# Fitting a nanobody to a DUF1330 domain

How does one small binder satisfy a surface that is partly oily, partly charged and partly bare backbone? That is the problem posed by our target, a DUF1330 domain-containing protein from Actinomycetes. Its helices set hydrophobic side chains beside acids and arginines, and the neighbouring strands offer polar groups that need new partners once water is displaced.

Here is the target: MAITLCVLLWAAEGEGETLGAYESDVLTLVPAHGGRVLQRVTNVAHTDDAAHGGVQPTEVQIIEMPDEDALAAYIADPARAGRLDVRERAVARTEILRVRPVD

And here is the starting nanobody: QVQLVESGGGMVQPGGSLRLSCAASGFFFMLYALSWVRRAPGKGPEWVSYITPGSRRIDYADSVKGRFTISRDNAKNTLYLQMNSLKPEDTALYYCARNRNKYDLRTFDIWGQGTQVTVSS

The predicted pose of the binder on its target:
């Protein structure tokens, strides 16, 4: 059963471009595990100061994984370990929802 | 379901040691900062320690510095607190908590049920 995620990301102060570059890199792992990125959007409002608890996310992604095993493998991919320090710098807050299309 | 479940509490004499564990499930553990928070009898919550997703930043309350060590194992979705040189004032219910963002050490969106640590003769 395919799994759809809604990923909401808040950039750290002054790190909006770093967040974008980081996500472009790690999202290559999605198809590597049989998934696809259905949508990737950036907020048209400037949210680089989300470090102070900004209300709006910087970036939103809709991602589909083919099953729970693929999702688990994507989460645990060793390539993520080598980039955690970049993530810590760039991302102030993350929220991830399990979602489904509305008819 | 999103869960944090603490374990490893117990009774110990002053000067003793305990290792607390917090098992996480239902969310992407490696993406979140985590904290230990304790509540002594009749007191409000006291933040104890904090660790970032990659363990690059670690902070402690002054009252536990040098005695407590926070760590995490992202492969096992587990947070740890090694408590050495325990004192009676460390007696509390210890909670694992997920920080909402990396800048606000006071805001938590998920809590465990806690594990009791009692330090007495």
């Amino acid at each position: 059963m395919a799994i759809t995620l809604c990923v909401l990301l808040w950039a750290a102060e002054g790190e909006g471009e770093t967040l974008g570059a980081y996500e472009s890199d790690v999202l290559t792992l999605v198809p590597a595990h049989g998934g696809r990125v259905l949508q990737r959007v950036t907020n048209v409002a400037h949210t680089d100061d989300a470090a102070h608890g900004g209300v709006q996310p910087t970036e939103v992604q809709i991602i589909e994984m083919p099953d729970e095993d693929a999702l688990a493998a994507y989460i645990a991919d060793p390539a993520r370990a080598g980039r955690l320090d970049v993530r810590e710098r760039a991302v102030a807050r993350t929220e991830i929802l399990r979602v489904r299309p509305v008819d | 379901q999103v869960q944090l479940v603490e374990s490893g509490g117990g009774m110990v004499q002053p000067g003793g040691s305990l290792r607390l564990s917090c098992a996480a499930s239902g969310f992407f553990f490696m993406l979140y900062a985590l904290s230990w928070v304790r509540r002594a009898p009749g007191k409000g919550p006291e933040w104890v320690s904090y660790i970032t997703p990659g363990s690059r930043r670690i902070d402690y309350a002054d009252s536990v510095k040098g005695r407590f060590t926070i760590s995490r194992d992202n492969a096992k979705n587990t947070l740890y607190l090694q408590m050495n040189s325990l004192k009676p004032e460390d007696t509390a219910l210890y909670y694992c908590a997920r920080n909402r963002n990396k800048y606000d050490l006071r805001t938590f969106d998920i809590w465990g049920q806690g594990t009791q640590v009692t330090v007495s003769s």

Every structure and outcome we discuss is computed, so the effects are plausible predictions that no measurement has verified. Numbering runs sequentially along each chain and follows no antibody scheme. Mutations are always in the binder, and target residues are labelled as such. We compare each candidate with the working design, the best variant so far.

## 1. p.Gly54Ala and p.Thr107Asp

We begin in CDR2, where the backbone of Gly54 hydrogen-bonds to target Glu88. Thr107, in CDR3, has no lasting contact. For this binder, the pair is predicted to help binding greatly, and it enters the working design.

Ala54 keeps the hydrogen bond and rests against target Leu84, while binder Tyr103 gains contact with target Gly53. Asp107 finds no steady partner. Burying the new methyl group plausibly helps, but we cannot separate the two mutations.

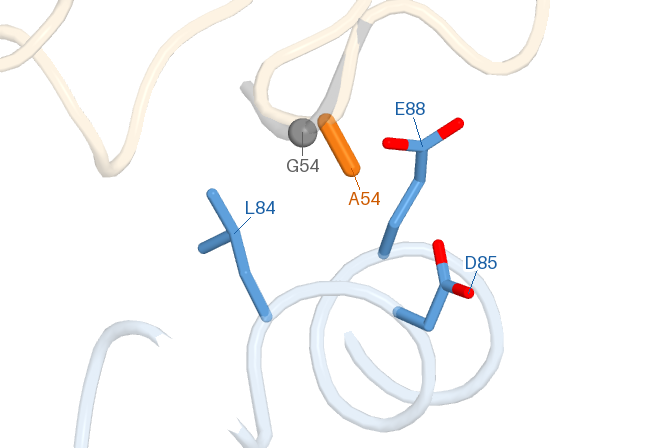
Here p.Gly54Ala appears with the old residue in gray, the new in orange, and target Leu84, Asp85 and Glu88 in blue. In every panel, a dashed line is a polar contact in that particular model; the text follows the consensus of the predictions, so the two can differ.

## 2. p.Phe28Val and p.Tyr32His

Now to CDR1. Phe28 lies against target Leu71, Ile75 and Ile96, and Tyr32 against target Thr94. This variant's modelled grip is looser than before, so we set it aside.

Val28 reaches only target Ile75, and His32 just grazes target Thr94. The smaller side chains probably cover less of the surface.

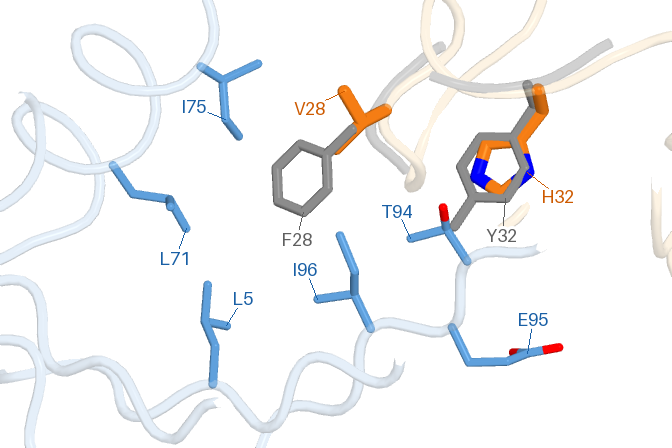
We see p.Phe28Val and p.Tyr32His with target Leu71, Ile75, Thr94 and Ile96.

## 3. p.Leu31Asp and p.Arg56Tyr

Leu31, in CDR1, leans on target Arg87. Arg56, in CDR2, touches target Glu88 and forms a salt bridge with target Asp85. As for this pair, it is predicted to bind far more loosely, and we keep neither mutation.

The candidate cannot be placed reliably, so we have no new contacts to read. Giving up both a nonpolar contact and a charge pair may be the cause.

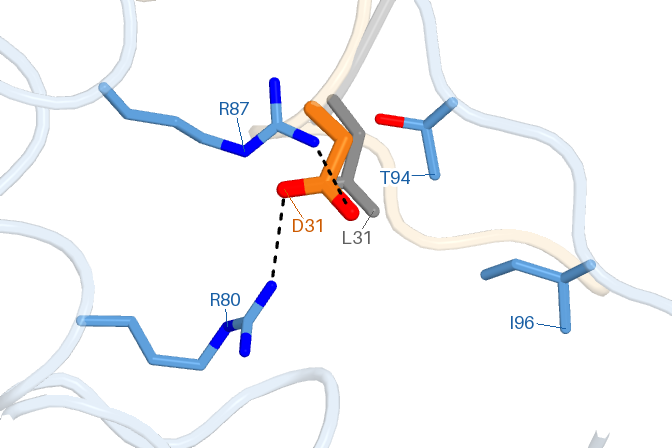
This view shows p.Leu31Asp with target Arg80, Arg87, Thr94 and Ile96.

## 4. p.Pro53Lys and p.Lys102Trp

Pro53, in CDR2, sits against target Leu84 and Glu88. Lys102, in CDR3, hydrogen-bonds to the backbone of target Glu88 and Arg89, and pairs its own backbone with target Ala92. The thing to know is that these mutations greatly weaken the computed interaction, and both are dropped.

No dependable binding arrangement emerges. Tryptophan presumably cannot serve backbone carbonyls as lysine's ammonium group does, and removing proline may loosen CDR2.

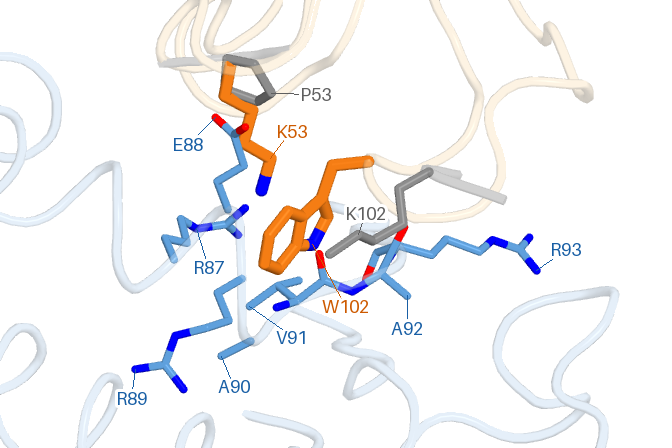
The p.Pro53Lys and p.Lys102Trp variant is laid onto the earlier design's pose, beside target Arg87 through Arg93.

## 5. p.Arg57His and p.Tyr103Phe

Arg57, in CDR2, only brushes target Glu88. Tyr103, in CDR3, hydrogen-bonds to the backbone of target Glu13 and touches target His52, Gly53 and Ala92. For this binder, the pair is expected to hinder binding, so the working design stands.

His57 stays marginal. Phe103 meets target Ala12, His52 and Ala92 without the hydrogen bond. Binder Asn101 and Lys102 lose target Arg93 and Arg89 respectively, so a shift in CDR3 may outweigh packing gained in the other loops.

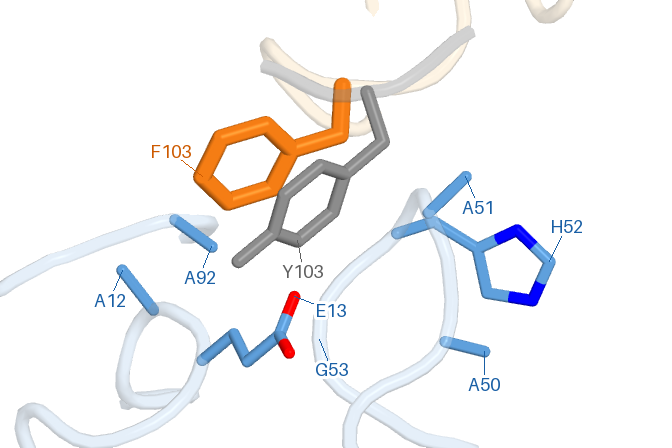
Here is p.Tyr103Phe among target Ala12, Glu13, His52, Gly53 and Ala92.

## 6. p.Tyr32Gln and p.Arg100Glu

Tyr32 rests on target Thr94, and Arg100, in CDR3, lies against target Arg93 despite their shared positive charge. The variant's predicted grip is far looser than before, and we leave it behind.

Reversing the charge looks attractive on paper, yet the complex has no trustworthy geometry. Lost packing along this strand may cost more than a charge pair could repay.

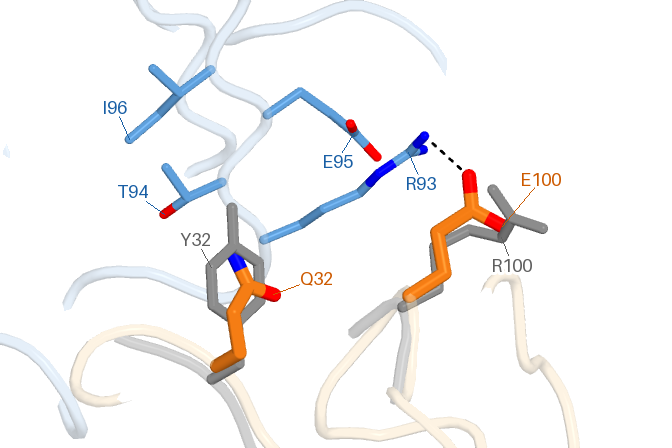
We see p.Tyr32Gln and p.Arg100Glu beside target Arg93 through Ile96.

## 7. p.Met30Ile and p.Arg100Ile

Met30, in CDR1, contacts target Leu84, and Arg100 again starts against target Arg93. As for this candidate, it is modelled to bind more loosely and is not retained.

Each isoleucine keeps its predecessor's partner, and the like-charge pairing disappears, though binder Tyr103 loses target Gly53. These contacts do not readily explain the result.

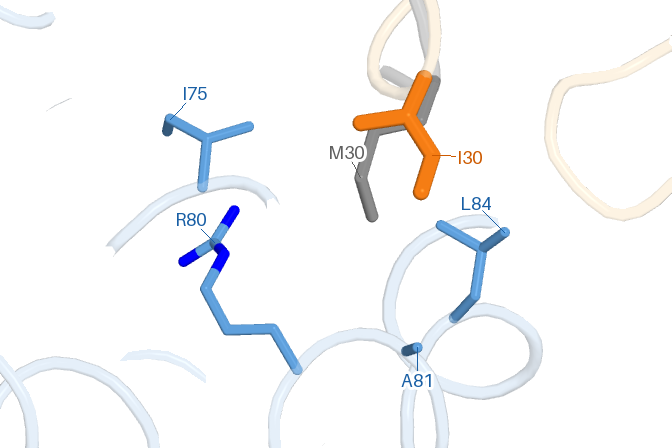
This view shows p.Met30Ile with target Ile75, Arg80, Ala81 and Leu84.

## 8. p.Tyr103Asp and p.Asp109Glu

Tyr103, remember, reaches target Glu13, His52, Gly53 and Ala92. Asp109, also in CDR3, sits near another acid, target Glu95. What matters here is that the pair greatly strengthens the predicted interaction, and both mutations join the working design.

Asp103 merely skims target Ala12 and Ala92, and Glu109 remains near the acid. CDR3 sheds contacts, while binder Phe28, Met30 and Ala54 gain target Ala72, Ile75 and Glu88 respectively. Perhaps the binder settles better against the helices, although candidate 5 shares some of these shifts and fares worse.

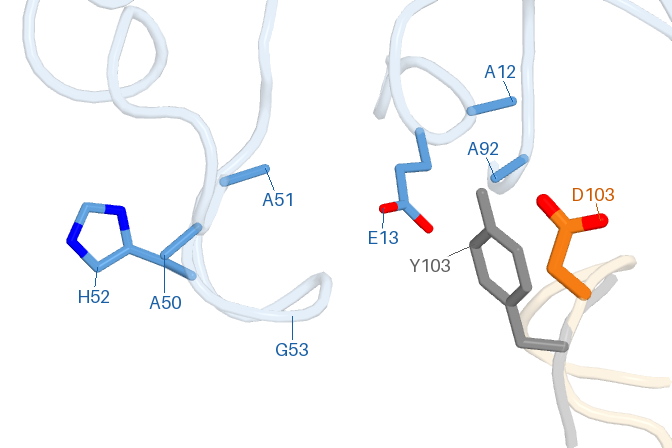
Here is p.Tyr103Asp among target Ala12, Glu13, His52, Gly53 and Ala92.

## 9. p.Arg56Lys and p.Glu109Asp

Arg56 touches target Glu88 and bridges to target Asp85, while Glu109 neighbours target Glu95. For this binder, the pair is computed to be about binding-neutral, so we keep Arg56 and Glu109.

Lys56 touches both its target acids without the salt bridge, and Asp109 still faces a like charge. Unless the effects cancel, that bridge is dispensable and Asp103 is the likelier source of the previous gain.

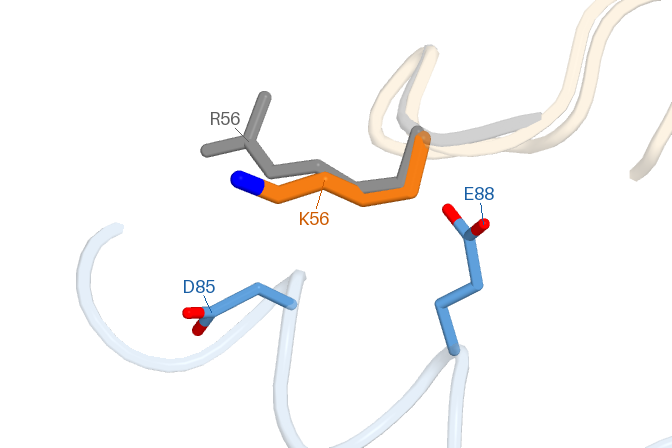
We see p.Arg56Lys with target Asp85 and Glu88.

## 10. p.Arg57Tyr and p.Arg100His

Arg57 grazes target Glu88, and Arg100 lies along target Arg93. This variant's expected grip is far looser than before, and the working design stays.

Tyr57 remains peripheral. His100 trades target Arg93 for a hydrogen bond to target Glu95, while binder Tyr32 and Arg56 lose target Thr94 and Glu88 respectively. The new bond apparently cannot repay the lost packing.

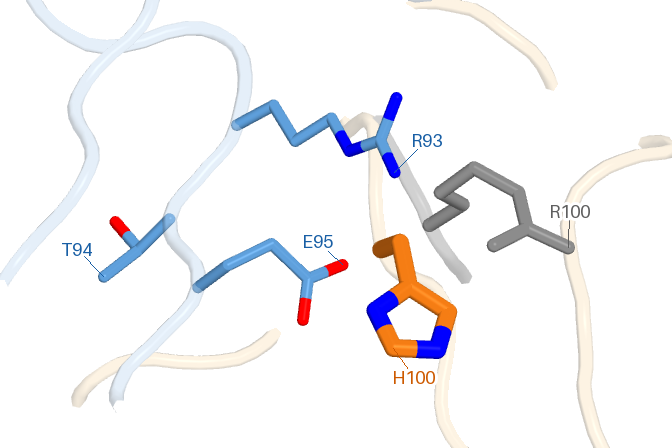
This view shows p.Arg100His with target Arg93, Thr94 and Glu95.

## 11. p.Thr52Ser and p.Asn101Thr

Thr52, in CDR2, both hydrogen-bonds to and presses against target Glu88. Asn101, in CDR3, touches target Ala92. As for these mutations, they give looser predicted binding and are not carried forward.

Ser52 keeps only the hydrogen bond, and Thr101 bonds to the backbone of target Ala92. Binder Phe28 loses target Ala72, and Met30 moves from target Ile75 to target Arg80, suggesting a poorer seat on the hydrophobic patch.

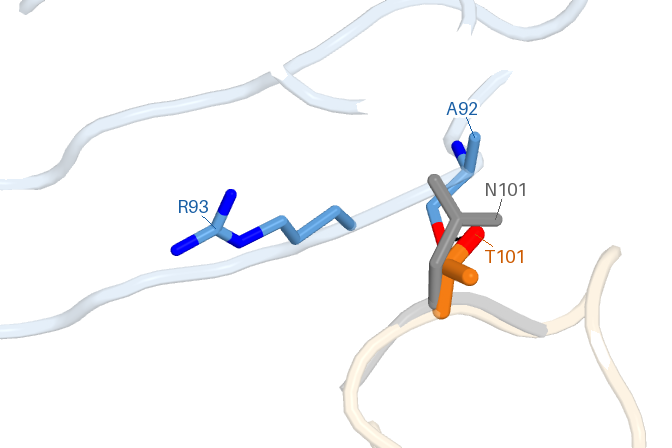
Here is p.Asn101Thr beside target Ala92 and Arg93.

## 12. p.Arg100Leu and p.Leu105Pro

Arg100 contacts target Arg93, whereas Leu105, further along CDR3, has no regular partner. The thing to know is that this pair weakens the modelled interaction, so we pass over it.

Leu100 still meets target Arg93 and Pro105 makes no lasting contact, but binder Tyr32 slips off target Thr94. Either leucine's shape or proline's rigid backbone could disturb the fit.

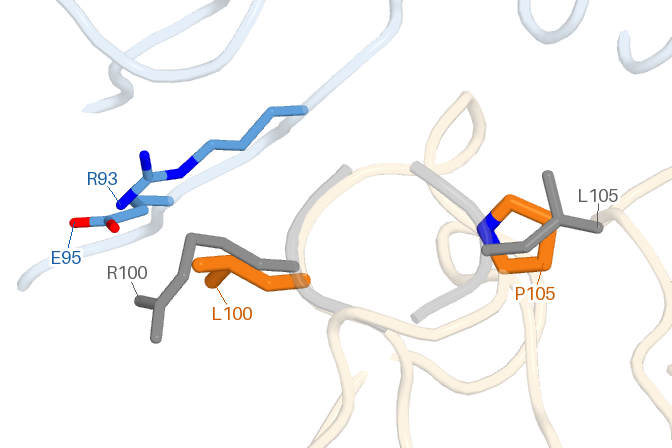
We see p.Arg100Leu and p.Leu105Pro with target Arg93 and Glu95.

## 13. p.Arg100Gln and p.Asn101Met

These neighbours rest on one strand, Arg100 on target Arg93 and Asn101 on target Ala92. For this binder, changing both is predicted to hinder binding severely, and neither mutation stays.

Gln100 hardly reaches the strand, while Met101 touches target Gly53, Ala92 and Arg93. Binder Leu31 gains a backbone hydrogen bond to target Arg87, but binder Phe28, Tyr32 and Ala54 each lose packing. The local gains seem to come at the expense of the wider interface.

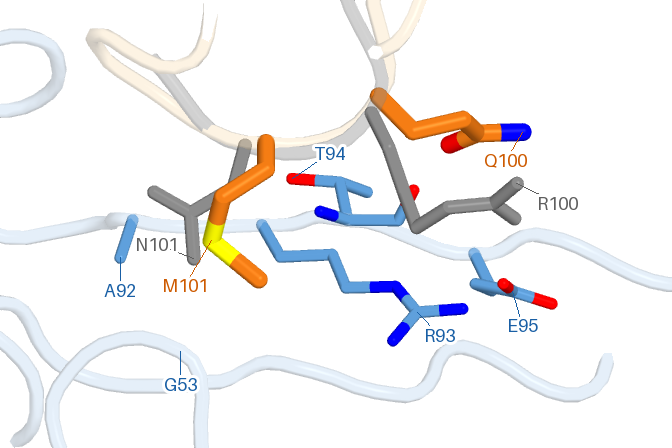
This view shows p.Arg100Gln and p.Asn101Met with target Gly53 and Ala92 through Glu95.

## 14. p.Phe29Leu and p.Met30Ile

Back in CDR1, Phe29 has no persistent contact, and Met30 now touches target Ile75. The variant's computed grip is tighter than before, and it becomes the working design.

Leu29 likewise has no steady partner, and Ile30 meets target Leu84. Binder Leu31 gains a backbone hydrogen bond to target Arg87, while Phe28 loses target Ile96. The loop may simply sit better. Since p.Met30Ile also appears in candidate 7, its company evidently matters.

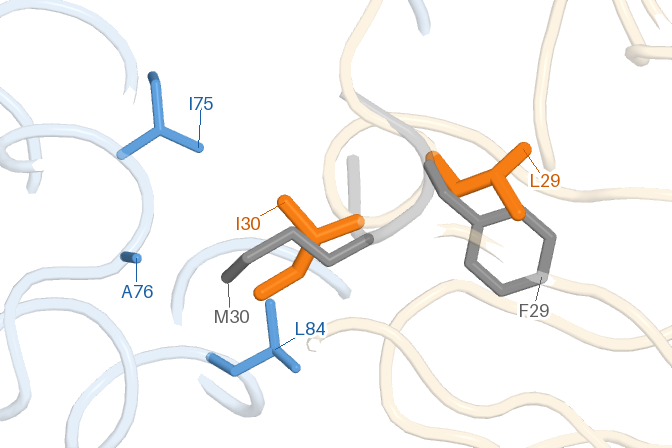
Here are p.Phe29Leu and p.Met30Ile with target Ile75, Ala76 and Leu84.

## 15. p.Tyr32Ile and p.Arg100Tyr

Tyr32 covers target Thr94, and Arg100 covers target Arg93. As for this pair, it is expected to bind far more loosely, and we discard it.

Ile32 loses steady contact, Tyr100 only brushes target Ala92 and Arg93, and Leu31 stops leaning on target Arg87. Binder Arg98 now bonds to the backbone of target Thr94 and bridges to target Glu95, but also approaches the positive target Arg93. Again, new polar contacts seem a poor substitute for packing.

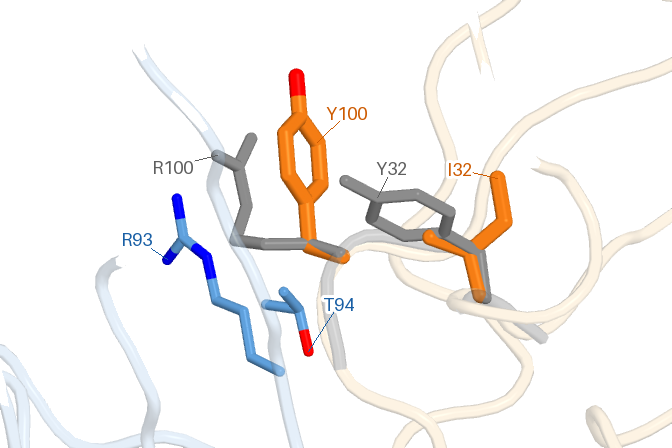
We see p.Tyr32Ile and p.Arg100Tyr beside target Arg93 and Thr94.

## 16. p.Thr52Ser and p.Arg57Lys

Thr52 bonds to and rests on target Glu88, which Arg57 scarcely reaches. The point here is that the pair leaves the predicted interaction essentially alone, so the working design is unchanged.

Ser52 preserves the hydrogen bond, Lys57 stays marginal, and binder Leu31 picks up target Ile75. Threonine's methyl group looks optional, which casts suspicion on p.Asn101Thr in candidate 11.

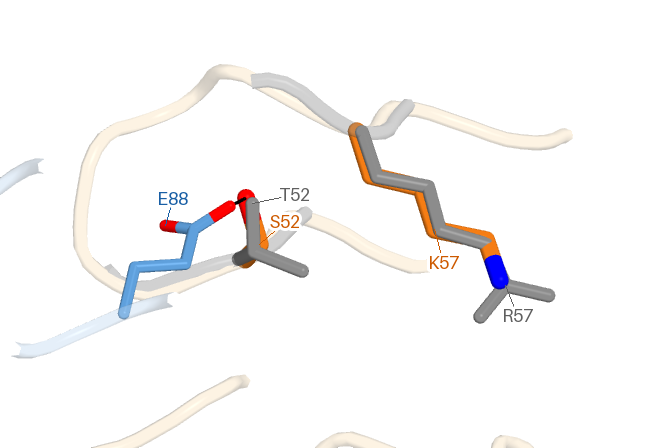
This view shows p.Thr52Ser and p.Arg57Lys with target Glu88.

## 17. p.Gly26Leu and p.Tyr32Ala

Gly26, in CDR1, lightly touches target Arg98, and Tyr32 sits on target Thr94. This variant's modelled grip is far looser than before, and we keep neither mutation.

Neither new residue holds a contact. CDR1 rearranges, with binder Phe27 taking over target Ala72 and Ile30 moving from target Leu84 to target Ile75. Losing the aromatic ring, glycine's flexibility, or both could be responsible.

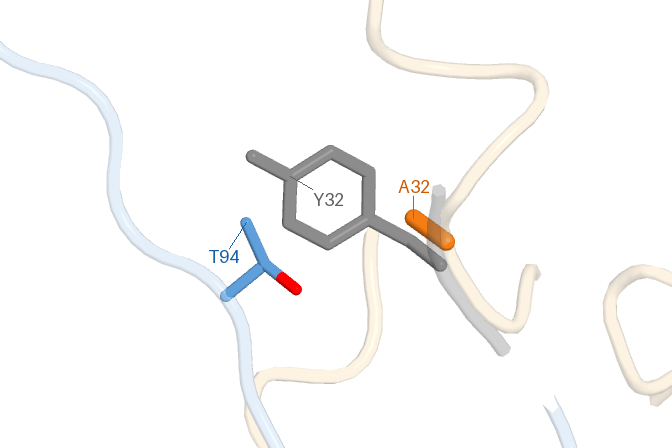
Here is p.Tyr32Ala beside target Thr94.

## What this target wants

The best design in the series is candidate 14, predicted to bind far better than the start. It carries p.Phe29Leu, p.Met30Ile, p.Gly54Ala, p.Tyr103Asp, p.Thr107Asp and p.Asp109Glu.

Its sequence is: QVQLVESGGGMVQPGGSLRLSCAASGFFLILYALSWVRRAPGKGPEWVSYITPASRRIDYADSVKGRFTISRDNAKNTLYLQMNSLKPEDTALYYCARNRNKDDLRDFEIWGQGTQVTVSS

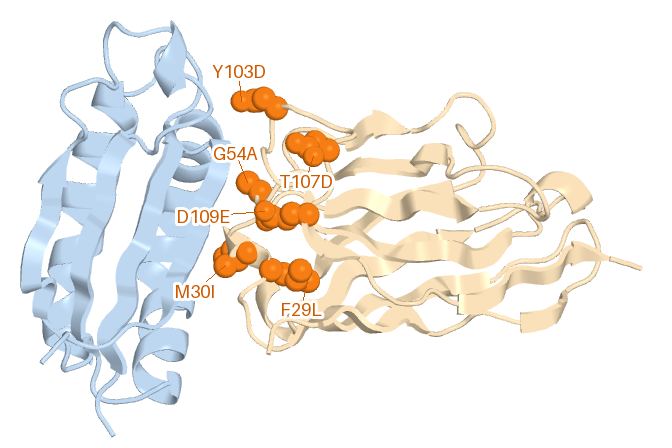
The whole final complex shows the target in pale blue and the binder in pale orange, with side chains that differ from the start as orange spheres.

Because the mutations come in pairs, our lessons about single positions are inferences. Against the helices, the predictions favor nonpolar side chains: a large Phe28 on target Leu71, Ala72 and Ile75, Ile30 and a small Ala54 on target Leu84, and Leu31 along target Arg87. Around target Glu88, they favor a hydroxyl at binder position 52, Pro53, and a long positive side chain at 56.

Along the strand, they favor Tyr32 on target Thr94, Arg100 on target Arg93, Asn101 on target Ala92, and Lys102 bonding to the backbone of target Glu88 and Ala92. Binder position 103 needs no ring, and aspartate appears to suit it.

Finally, the predictions argue against shrinking Phe28 or Tyr32, putting a bulky ring in place of Lys102, or removing Arg100 merely because it faces a like charge. Every candidate that replaces this arginine fares worse, and those that keep its packing lose least.